# Editing a minibinder against single-stranded DNA-binding protein

The target was single-stranded DNA-binding protein.

Target sequence: MKYIVSRIERVKKEGKAKETGNPYSLDFTNITVLVPVSDTDQYGSKETTYQYGSADNFAKLDALRGKLPCEVEMDLGIEMDKYGNPKTVFTDVKLPQAIKA

Starting binder sequence: QSYLSTLEEFERMLEILYEYRKENGIEDRKVTQEDFQEIASKTRQDVVIQMLYDYMLENGLIIPKEEEASQ

The two are predicted to dock like this:
């Protein structure tokens, strides 16, 4: 399916939880798309963000640098977390062909 | 607010979580799903809400949805 991608973010961070002192780690790529909205009190678009694998996937999207916003073919999927809760993620990103120098 | 990166917004929400628990005197118990809905209302970014929920689960700070829904 085609989405208008407006932002791509690498999220790689380690920290310590303020409440417990336990380490935590973030390791993923976020893709933000424009989604149509239409209800009683609004119309137009909103931004919605889903994860696209690990932070290592950020480099796979380098062909899009300087080209956003642009249309990208991607699929949505459902992944289950370790507690059995579903979350929506992007899968199978198809990049437009890059112009070679 | 709308210009914050996902990481920056997540870090802002960690501060909001910390202050919420302190201000409501609930530092000694797990956050309920009702409390979480109030905290999560402070951001528009669905992915940050999920990041916060995962953080809270990992740190034993929240009663999981499954636990509340089952009983």
């Amino acid at each position: 399916m085609k989405y208008i991608v407006s932002r791509i973010e690498r999220v790689k961070k380690e920290g310590k939880a303020k409440e417990t002192g336990n380490p935590y780690s973030l390791d993923f790529t976020n893709i933000t798309v424009l989604v149509p909205v239409s209800d009683t009190d609004q119309y137009g678009s909103k931004e919605t963000t889903y994860q696209y694998g690990s932070a290592d996937n950020f480099a796979k999207l380098d062909a899009l640098r300087g080209k956003l916003p642009c249309e990208v073919e991607m699929d949505l999927g459902i992944e289950m977390d370790k507690y059995g809760n579903p979350k929506t993620v992007f899968t199978d990103v198809k990049l437009p062909q890059a112009i070679k120098a | 607010q709308s210009y914050l990166s996902t990481l920056e917004e997540f870090e802002r929400m960690l501060e909001i979580l910390y202050e919420y628990r302190k201000e409501n005197g609930i530092e000694d118990r797990k956050v309920t799903q009702e409390d979480f809905q109030e905290i999560a209302s402070k951001t528009r970014q669905d992915v940050v809400i999920q990041m916060l929920y995962d953080y809270m689960l990992e740190n034993g700070l929240i009663i999981p949805k499954e636990e509340e829904a089952s009983q």

All structures and changes in binding described here were computed, not measured.

## 1. R12M and E58D

In the binder, R12 on helix 1 had no lasting contact with the target, and E58 on helix 3 only grazed target Y83. As a result of R12M and E58D, predicted affinity was gained, and this mutant became the parent sequence.

M12 stayed out of the interface, while D58 formed a salt bridge with target K82 and hydrogen-bonded to Y83, including through backbone. The shorter acid probably suited the spacing of that loop, though neither edit was tested alone.

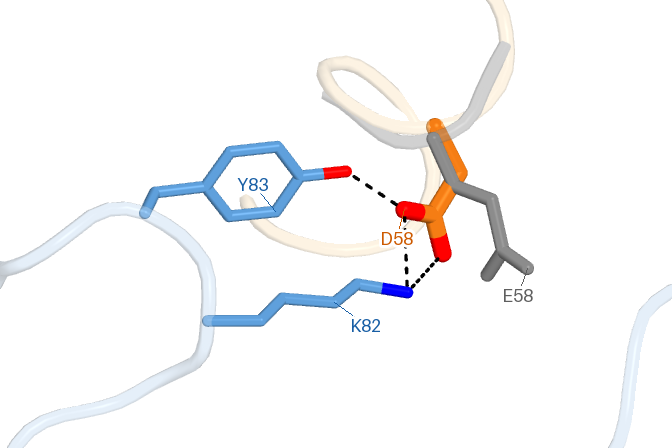
E58D beside target K82 and Y83, with the old side chain gray, the new one orange and target residues blue. In every panel, a dashed line is a polar contact in that particular model; the text follows the consensus of the predictions, so the two can differ.

## 2. S5H

Binder S5, in the loop before helix 1, brushed target R7 and E9. When S5H was made, modelled binding stayed about where it was, so the parent sequence was kept.

H5 rested against target E9 and hydrogen-bonded to the backbone of target R10, but binder L4 lost its backbone hydrogen bond to R7. The gains and the loss may have cancelled.

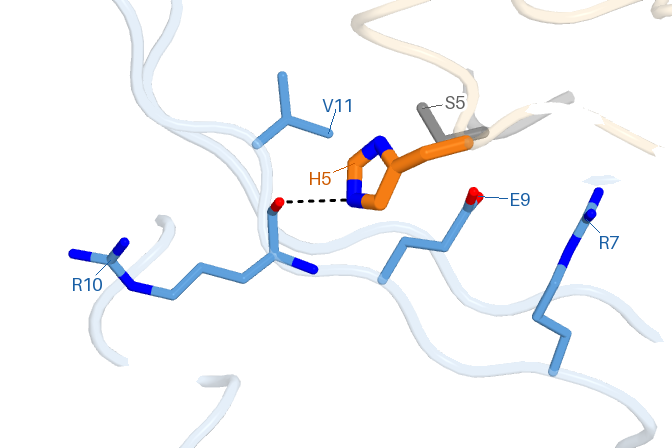
S5H with target R7, E9, R10 and V11.

## 3. T6S and Y18F

Both edits were on binder helix 1. T6 lay against target E9 and hydrogen-bonded to E9 and N30, while Y18 leaned on target K18. With these edits, predicted affinity fell sharply, and the mutant was dropped.

S6 kept the hydrogen bonds but, lacking threonine's methyl, lost the packing against E9. F18 shifted to target A17, E19 and T20. Other contacts rearranged too, and binder L4 let go of R7. A looser fit along the target's strand could have contributed, but the blame could not be divided between the edits.

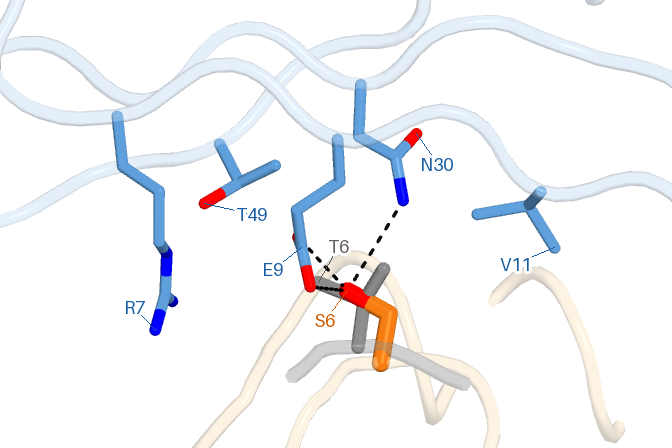
T6S with target R7, E9, V11, N30 and T49.

## 4. S5V

Binder S5 had only light contact with target R7 and E9. As a result of S5V, a great deal of predicted affinity was lost, and serine was retained.

V5 merely skimmed E9. Its binder neighbors suffered: L4 lost its bond to target R7, and T6 lost both its packing against E9 and its hydrogen bond to N30. Histidine had been tolerated, so size alone was an unlikely cause. Valine's branching close to the backbone may have displaced the start of the helix.

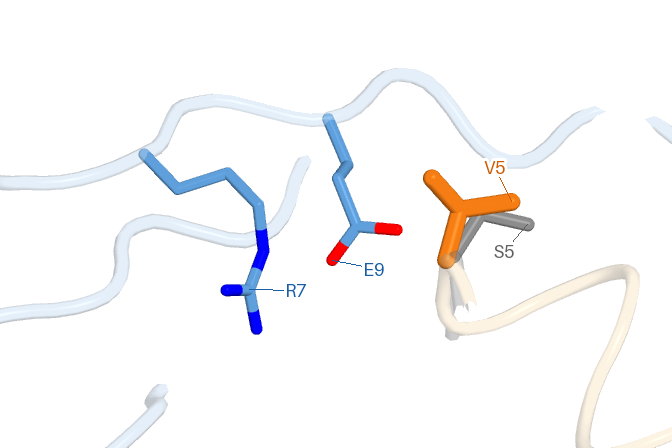
S5V with target R7 and E9.

## 5. L4I and T6I

Binder loop residue L4 made a backbone hydrogen bond to target R7, and T6 engaged target E9 and N30. When L4I and T6I were made, computed binding went down, and neither was kept.

I4 had no persistent contact. I6 preserved the packing and backbone bond with E9, but had no hydroxyl for the other bonds to E9 and N30. Together with the serine mutant, this suggested that both threonine's hydroxyl and its methyl were useful, although each comparison included a second edit.

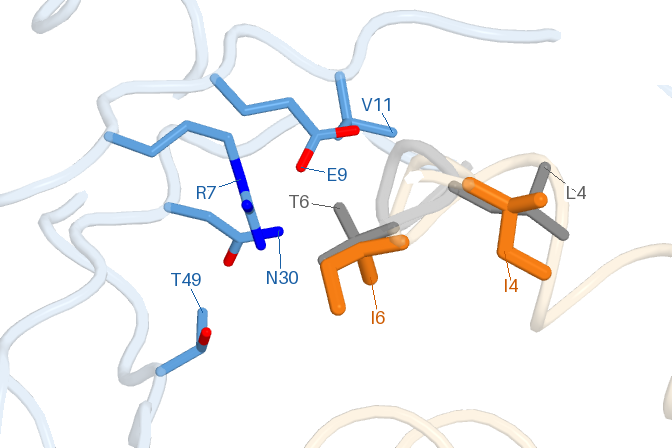
T6I and L4I with target R7, E9, V11, N30 and T49.

## 6. L17K and D54F

Binder L17 on helix 1 just reached target E19, and D54 on helix 3 sat near another negative charge, target D81. With L17K and D54F, predicted affinity fell steeply, and the parent sequence stood.

The mutant could not be placed reliably on the target, so its contacts were unknown. Phenylalanine may have been too bulky beside D81, or lysine may have upset the packing of the binder's helices.

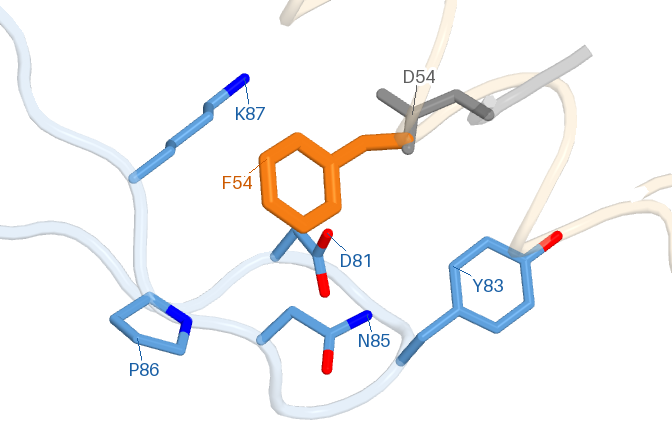
D54F near target D81, Y83, N85, P86 and K87, with the mutant overlaid on the earlier design's pose.

## 7. D54N

This edit changed only binder D54, the acid facing target D81. As a result of D54N, predicted affinity was gained, and the mutant became the new parent sequence.

N54 made only faint contact with target D81 and Y83. Asparagine is about the size of aspartate but neutral, so relief of repulsion was the likely benefit. The surrounding interface also adjusted: binder E11 gained a hydrogen bond and packing with target Y24, and L14 reached target A17, while binder Y55 released E19 and Y18 released K18.

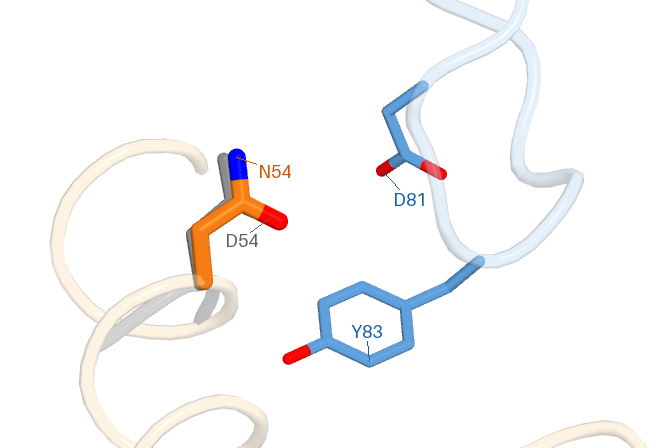
D54N with target D81 and Y83.

## 8. Y55K and D58N

On binder helix 3, Y55 nestled against target A17, N22 and Y24 and hydrogen-bonded to N22. D58 held target K82 and Y83. When Y55K and D58N were made, modelled binding went far down, and both were discarded.

No trustworthy pose emerged. Lysine could not supply tyrosine's flat surface, and asparagine could not form a salt bridge, so the helix plausibly lost its grip at both sites.

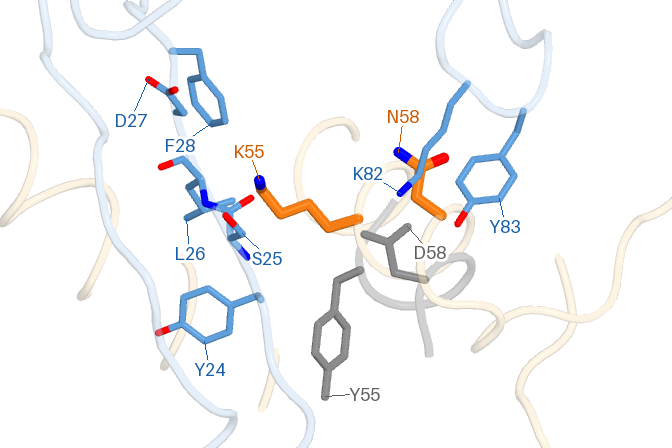
Y55K and D58N overlaid on the earlier design's pose, with target Y24, S25, L26, D27, F28, K82 and Y83.

## 9. L7F and D58N

Binder L7 on helix 1 sat against target V11 and K13, and D58 was paired with target K82 and bonded to Y83. With L7F and D58N, predicted affinity fell, and the parent sequence was unchanged.

F7 extended its reach to target Y24 and L26, but binder E11 lost its salt bridge to K13 and its hold on Y24, perhaps crowded out by the ring. N58 still hydrogen-bonded to K82 and Y83, without the charge pairing. Either edit could have caused the decline.

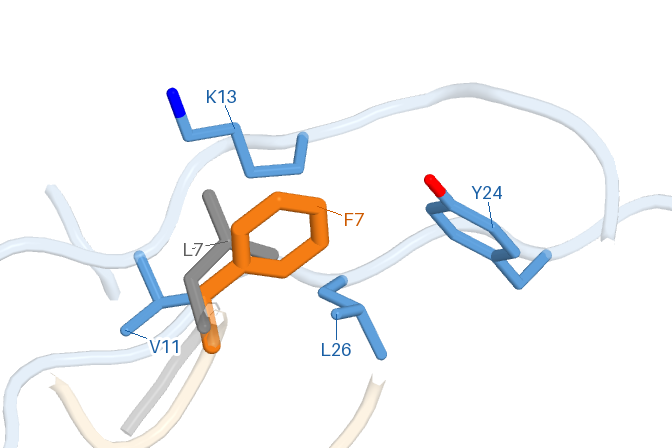
L7F with target V11, K13, Y24 and L26.

## 10. T6R and V47L

Binder T6 was bonded to target E9 and N30, and V47 on helix 3 rested on target T49. As a result of T6R and V47L, much predicted affinity was lost, and the mutant was set aside.

Its position on the target was uncertain. Arginine might seem a natural partner for E9, but both edits put larger side chains against the target's strands, where there may have been too little room. Their separate effects were unknown.

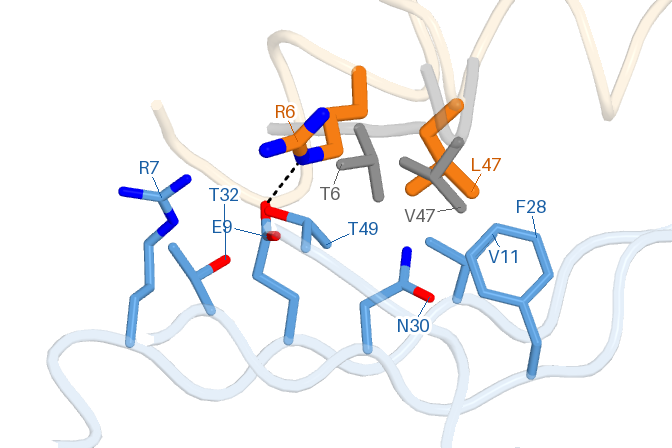
T6R and V47L with target R7, E9, V11, F28, N30, T32 and T49.

## 11. E11Q and L14F

On binder helix 1, E11 formed a salt bridge with target K13 and both touched and hydrogen-bonded to target Y24. L14 lay against target A17 and Y24. When E11Q and L14F were made, computed binding dropped heavily, and neither was carried forward.

The prediction gave no dependable binding arrangement. Glutamine removed the charge that complemented K13, and phenylalanine added bulk beside Y24. Either might have disrupted this patch.

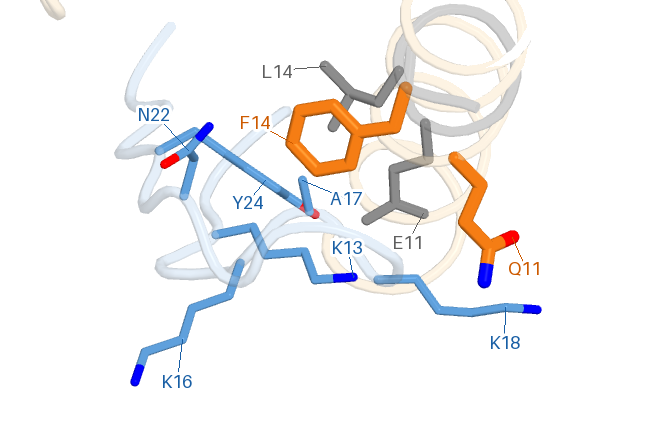
E11Q and L14F overlaid on the earlier design's pose, with target K13, K16, A17, K18, N22 and Y24.

## 12. D58V

Binder D58 supplied the salt bridge to target K82 and the hydrogen bonds to Y83. With D58V alone, predicted affinity fell, so aspartate stayed.

V58 pressed against Y83, but the polar interactions were gone. With no other edit involved, this was direct evidence for aspartate's value, and it suggested that nonpolar contact with the ring was a poor substitute.

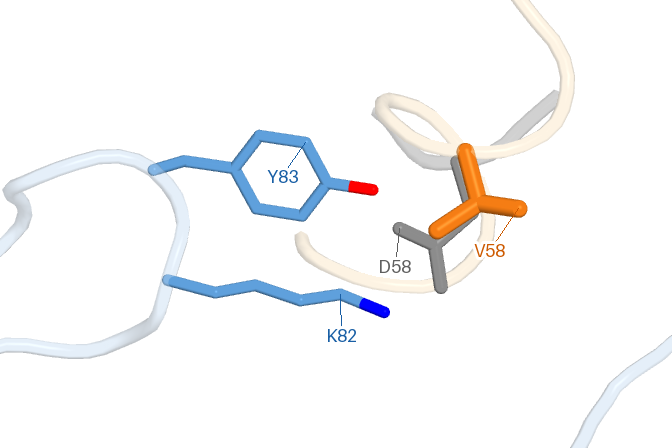
D58V with target K82 and Y83.

## 13. M51R and D58L

Binder M51 on helix 3 covered target L26 and F28, while D58 gripped target K82 and Y83. As a result of M51R and D58L, predicted affinity was lost by a wide margin, and the parent sequence remained.

The mutant had no credible docked structure. Arginine would have brought a charge onto a hydrophobic patch, and leucine would have left K82 without its partner. Both were plausible penalties, but they were not separated.

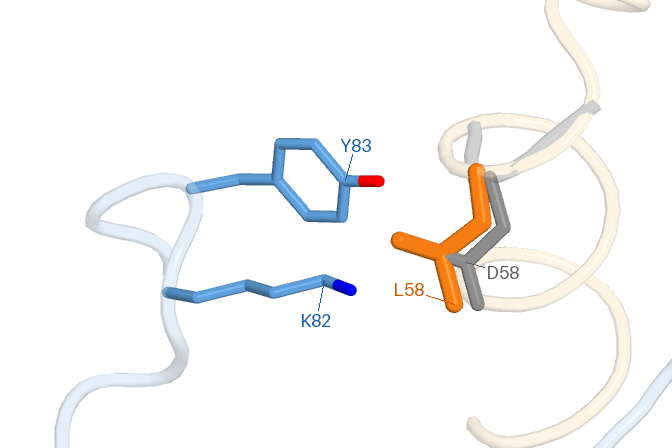
D58L with target K82 and Y83, the mutant overlaid on the earlier design's pose.

## 14. N59H

Binder N59 on helix 3 touched target N22 and hydrogen-bonded to the backbone of P23. When N59H was made, modelled binding went down, and asparagine was kept.

H59 preserved those interactions and added packing against P23. Binder Y18 gained hydrogen bonds to target T20 and N22, while binder L7 lost touch with target V11. These contacts did not readily explain the decline.

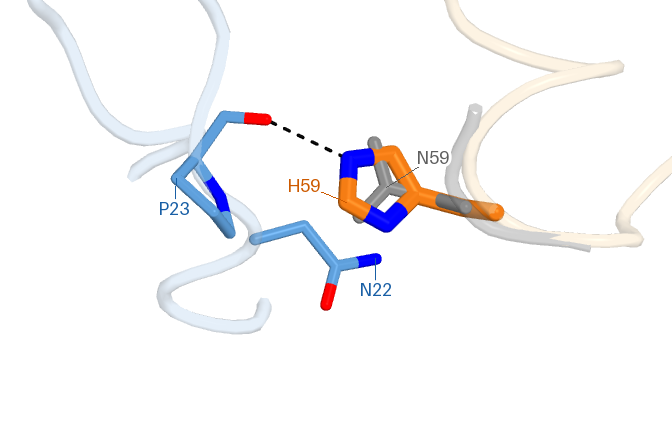
N59H with target N22 and P23.

## 15. D58I

Binder D58 was again bonded to target K82 and Y83. With D58I, predicted affinity fell, and the edit was not kept.

I58 only brushed those residues. As with valine, the likely cost was the loss of the salt bridge and hydrogen bonds, and the extra carbon brought no useful packing.

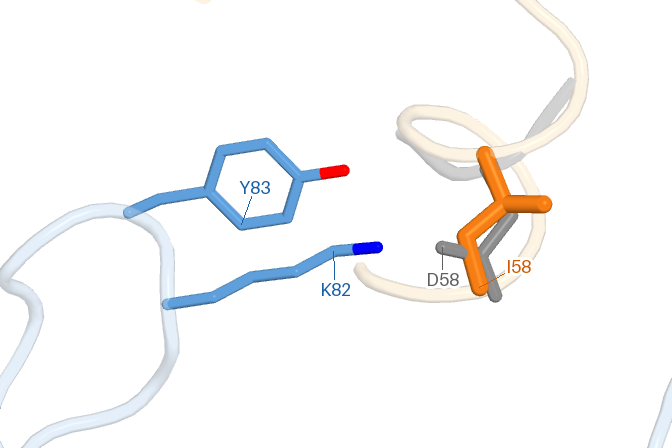
D58I with target K82 and Y83.

## 16. Y53H and D58P

On binder helix 3, Y53 grazed target N85, and D58 engaged target K82 and Y83. As a result of Y53H and D58P, predicted affinity was greatly reduced, and both edits were dropped.

H53 remained at the edge of N85, and P58 kept only a trace of contact with Y83. Farther away, contacts reshuffled, with binder E11 losing target Y24 and L14 losing A17. Proline was the likelier culprit, since it removed the acid and tends to distort helices, but it was not tested alone.

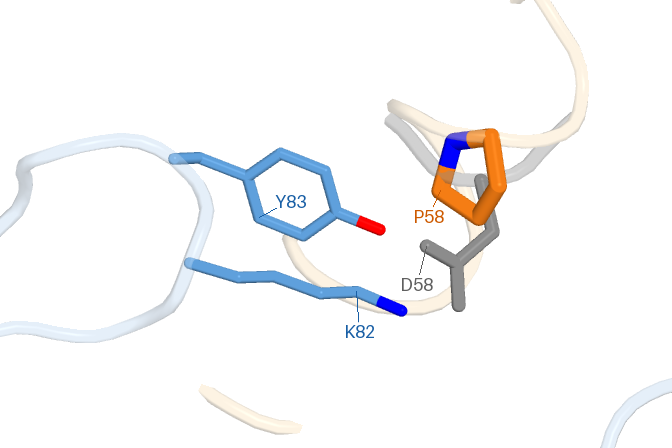
D58P with target K82 and Y83.

## 17. Y53R

Binder Y53 had only its marginal contact with target N85. When Y53R was made, computed binding stayed essentially put, and the parent sequence was retained.

R53 touched N85 just as lightly. Swapping an aromatic ring for a positive charge mattered little, probably because this position lay at the rim of the interface.

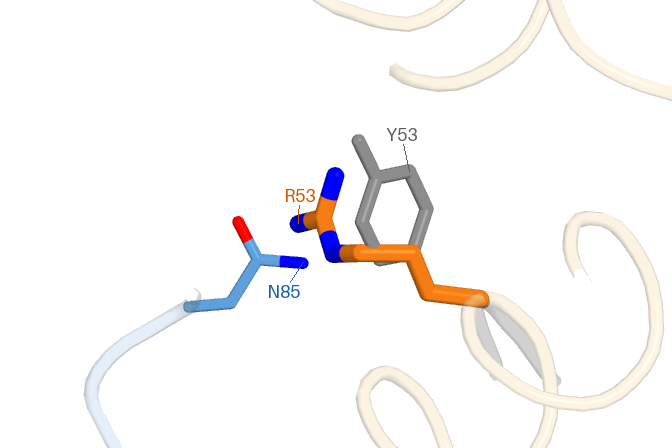
Y53R with target N85.

## 18. S2L

Binder S2, in the N-terminal loop, made glancing contact with target R7. With S2L, predicted affinity held about steady, and the edit was not adopted.

L2 found no consistent partner on the target. The serine had apparently contributed little, and leucine added nothing in its place.

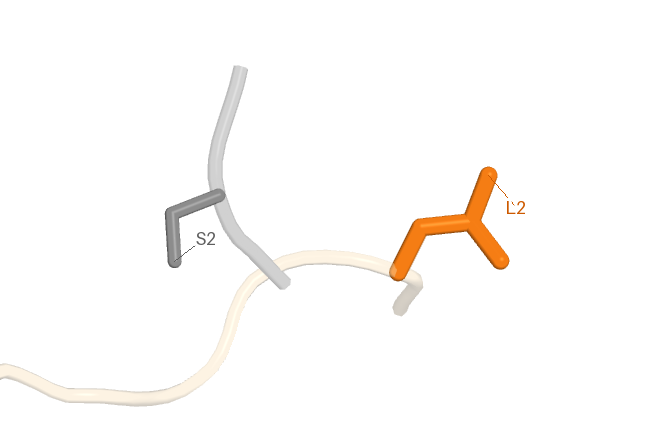
S2L with the old binder overlaid on the new pose and no target residue near enough to draw.

## What the predictions favored for this target

The best design was mutant 7, carrying R12M, E58D and D54N. It was predicted to bind far better than the starting binder, with a confidently modelled interface.

Final binder sequence: QSYLSTLEEFEMMLEILYEYRKENGIEDRKVTQEDFQEIASKTRQDVVIQMLYNYMLDNGLIIPKEEEASQ

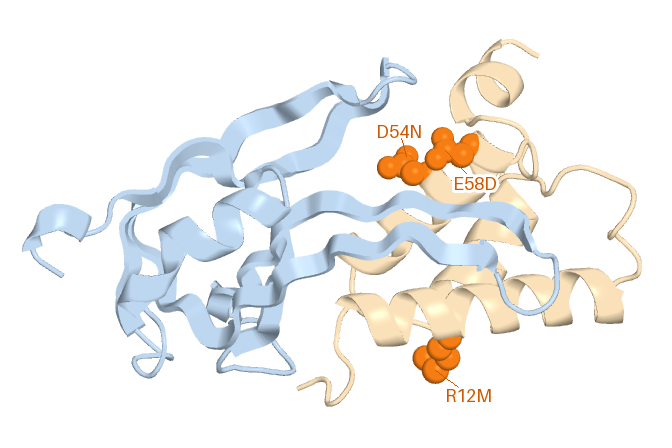
The final complex, with the target pale blue, the binder pale orange and side chains that differ from the start as orange spheres.

The clearest preferences lay opposite the target's D81 to Y83 stretch. The predictions favored aspartate at binder position 58, pairing with K82 and hydrogen-bonding to Y83, and neutral asparagine over aspartate at position 54, beside D81. Single edits also favored asparagine over histidine at binder 59 and serine or histidine over valine at binder 5.

Other preferences were less certain, resting on modelled contacts and paired edits. The target's V11, A17, Y24, L26 and F28 were covered by the binder's hydrophobic and aromatic L7, F10, L14, M51 and Y55, and target T49 by the compact V47. Binder T6 offered a small, hydroxyl-bearing side chain to target E9 and N30, while the acids at binder 11 and 15 complemented target K13 and K18. Binder positions 2 and 53 each tolerated a very different residue.

The predictions argued against an acid facing target D81 and against nonpolar residues at binder 58. More tentatively, they disfavored extra bulk at binder 6, 7, 14, 47 and 54, positive charges at 51 and 55, and proline in helix 3.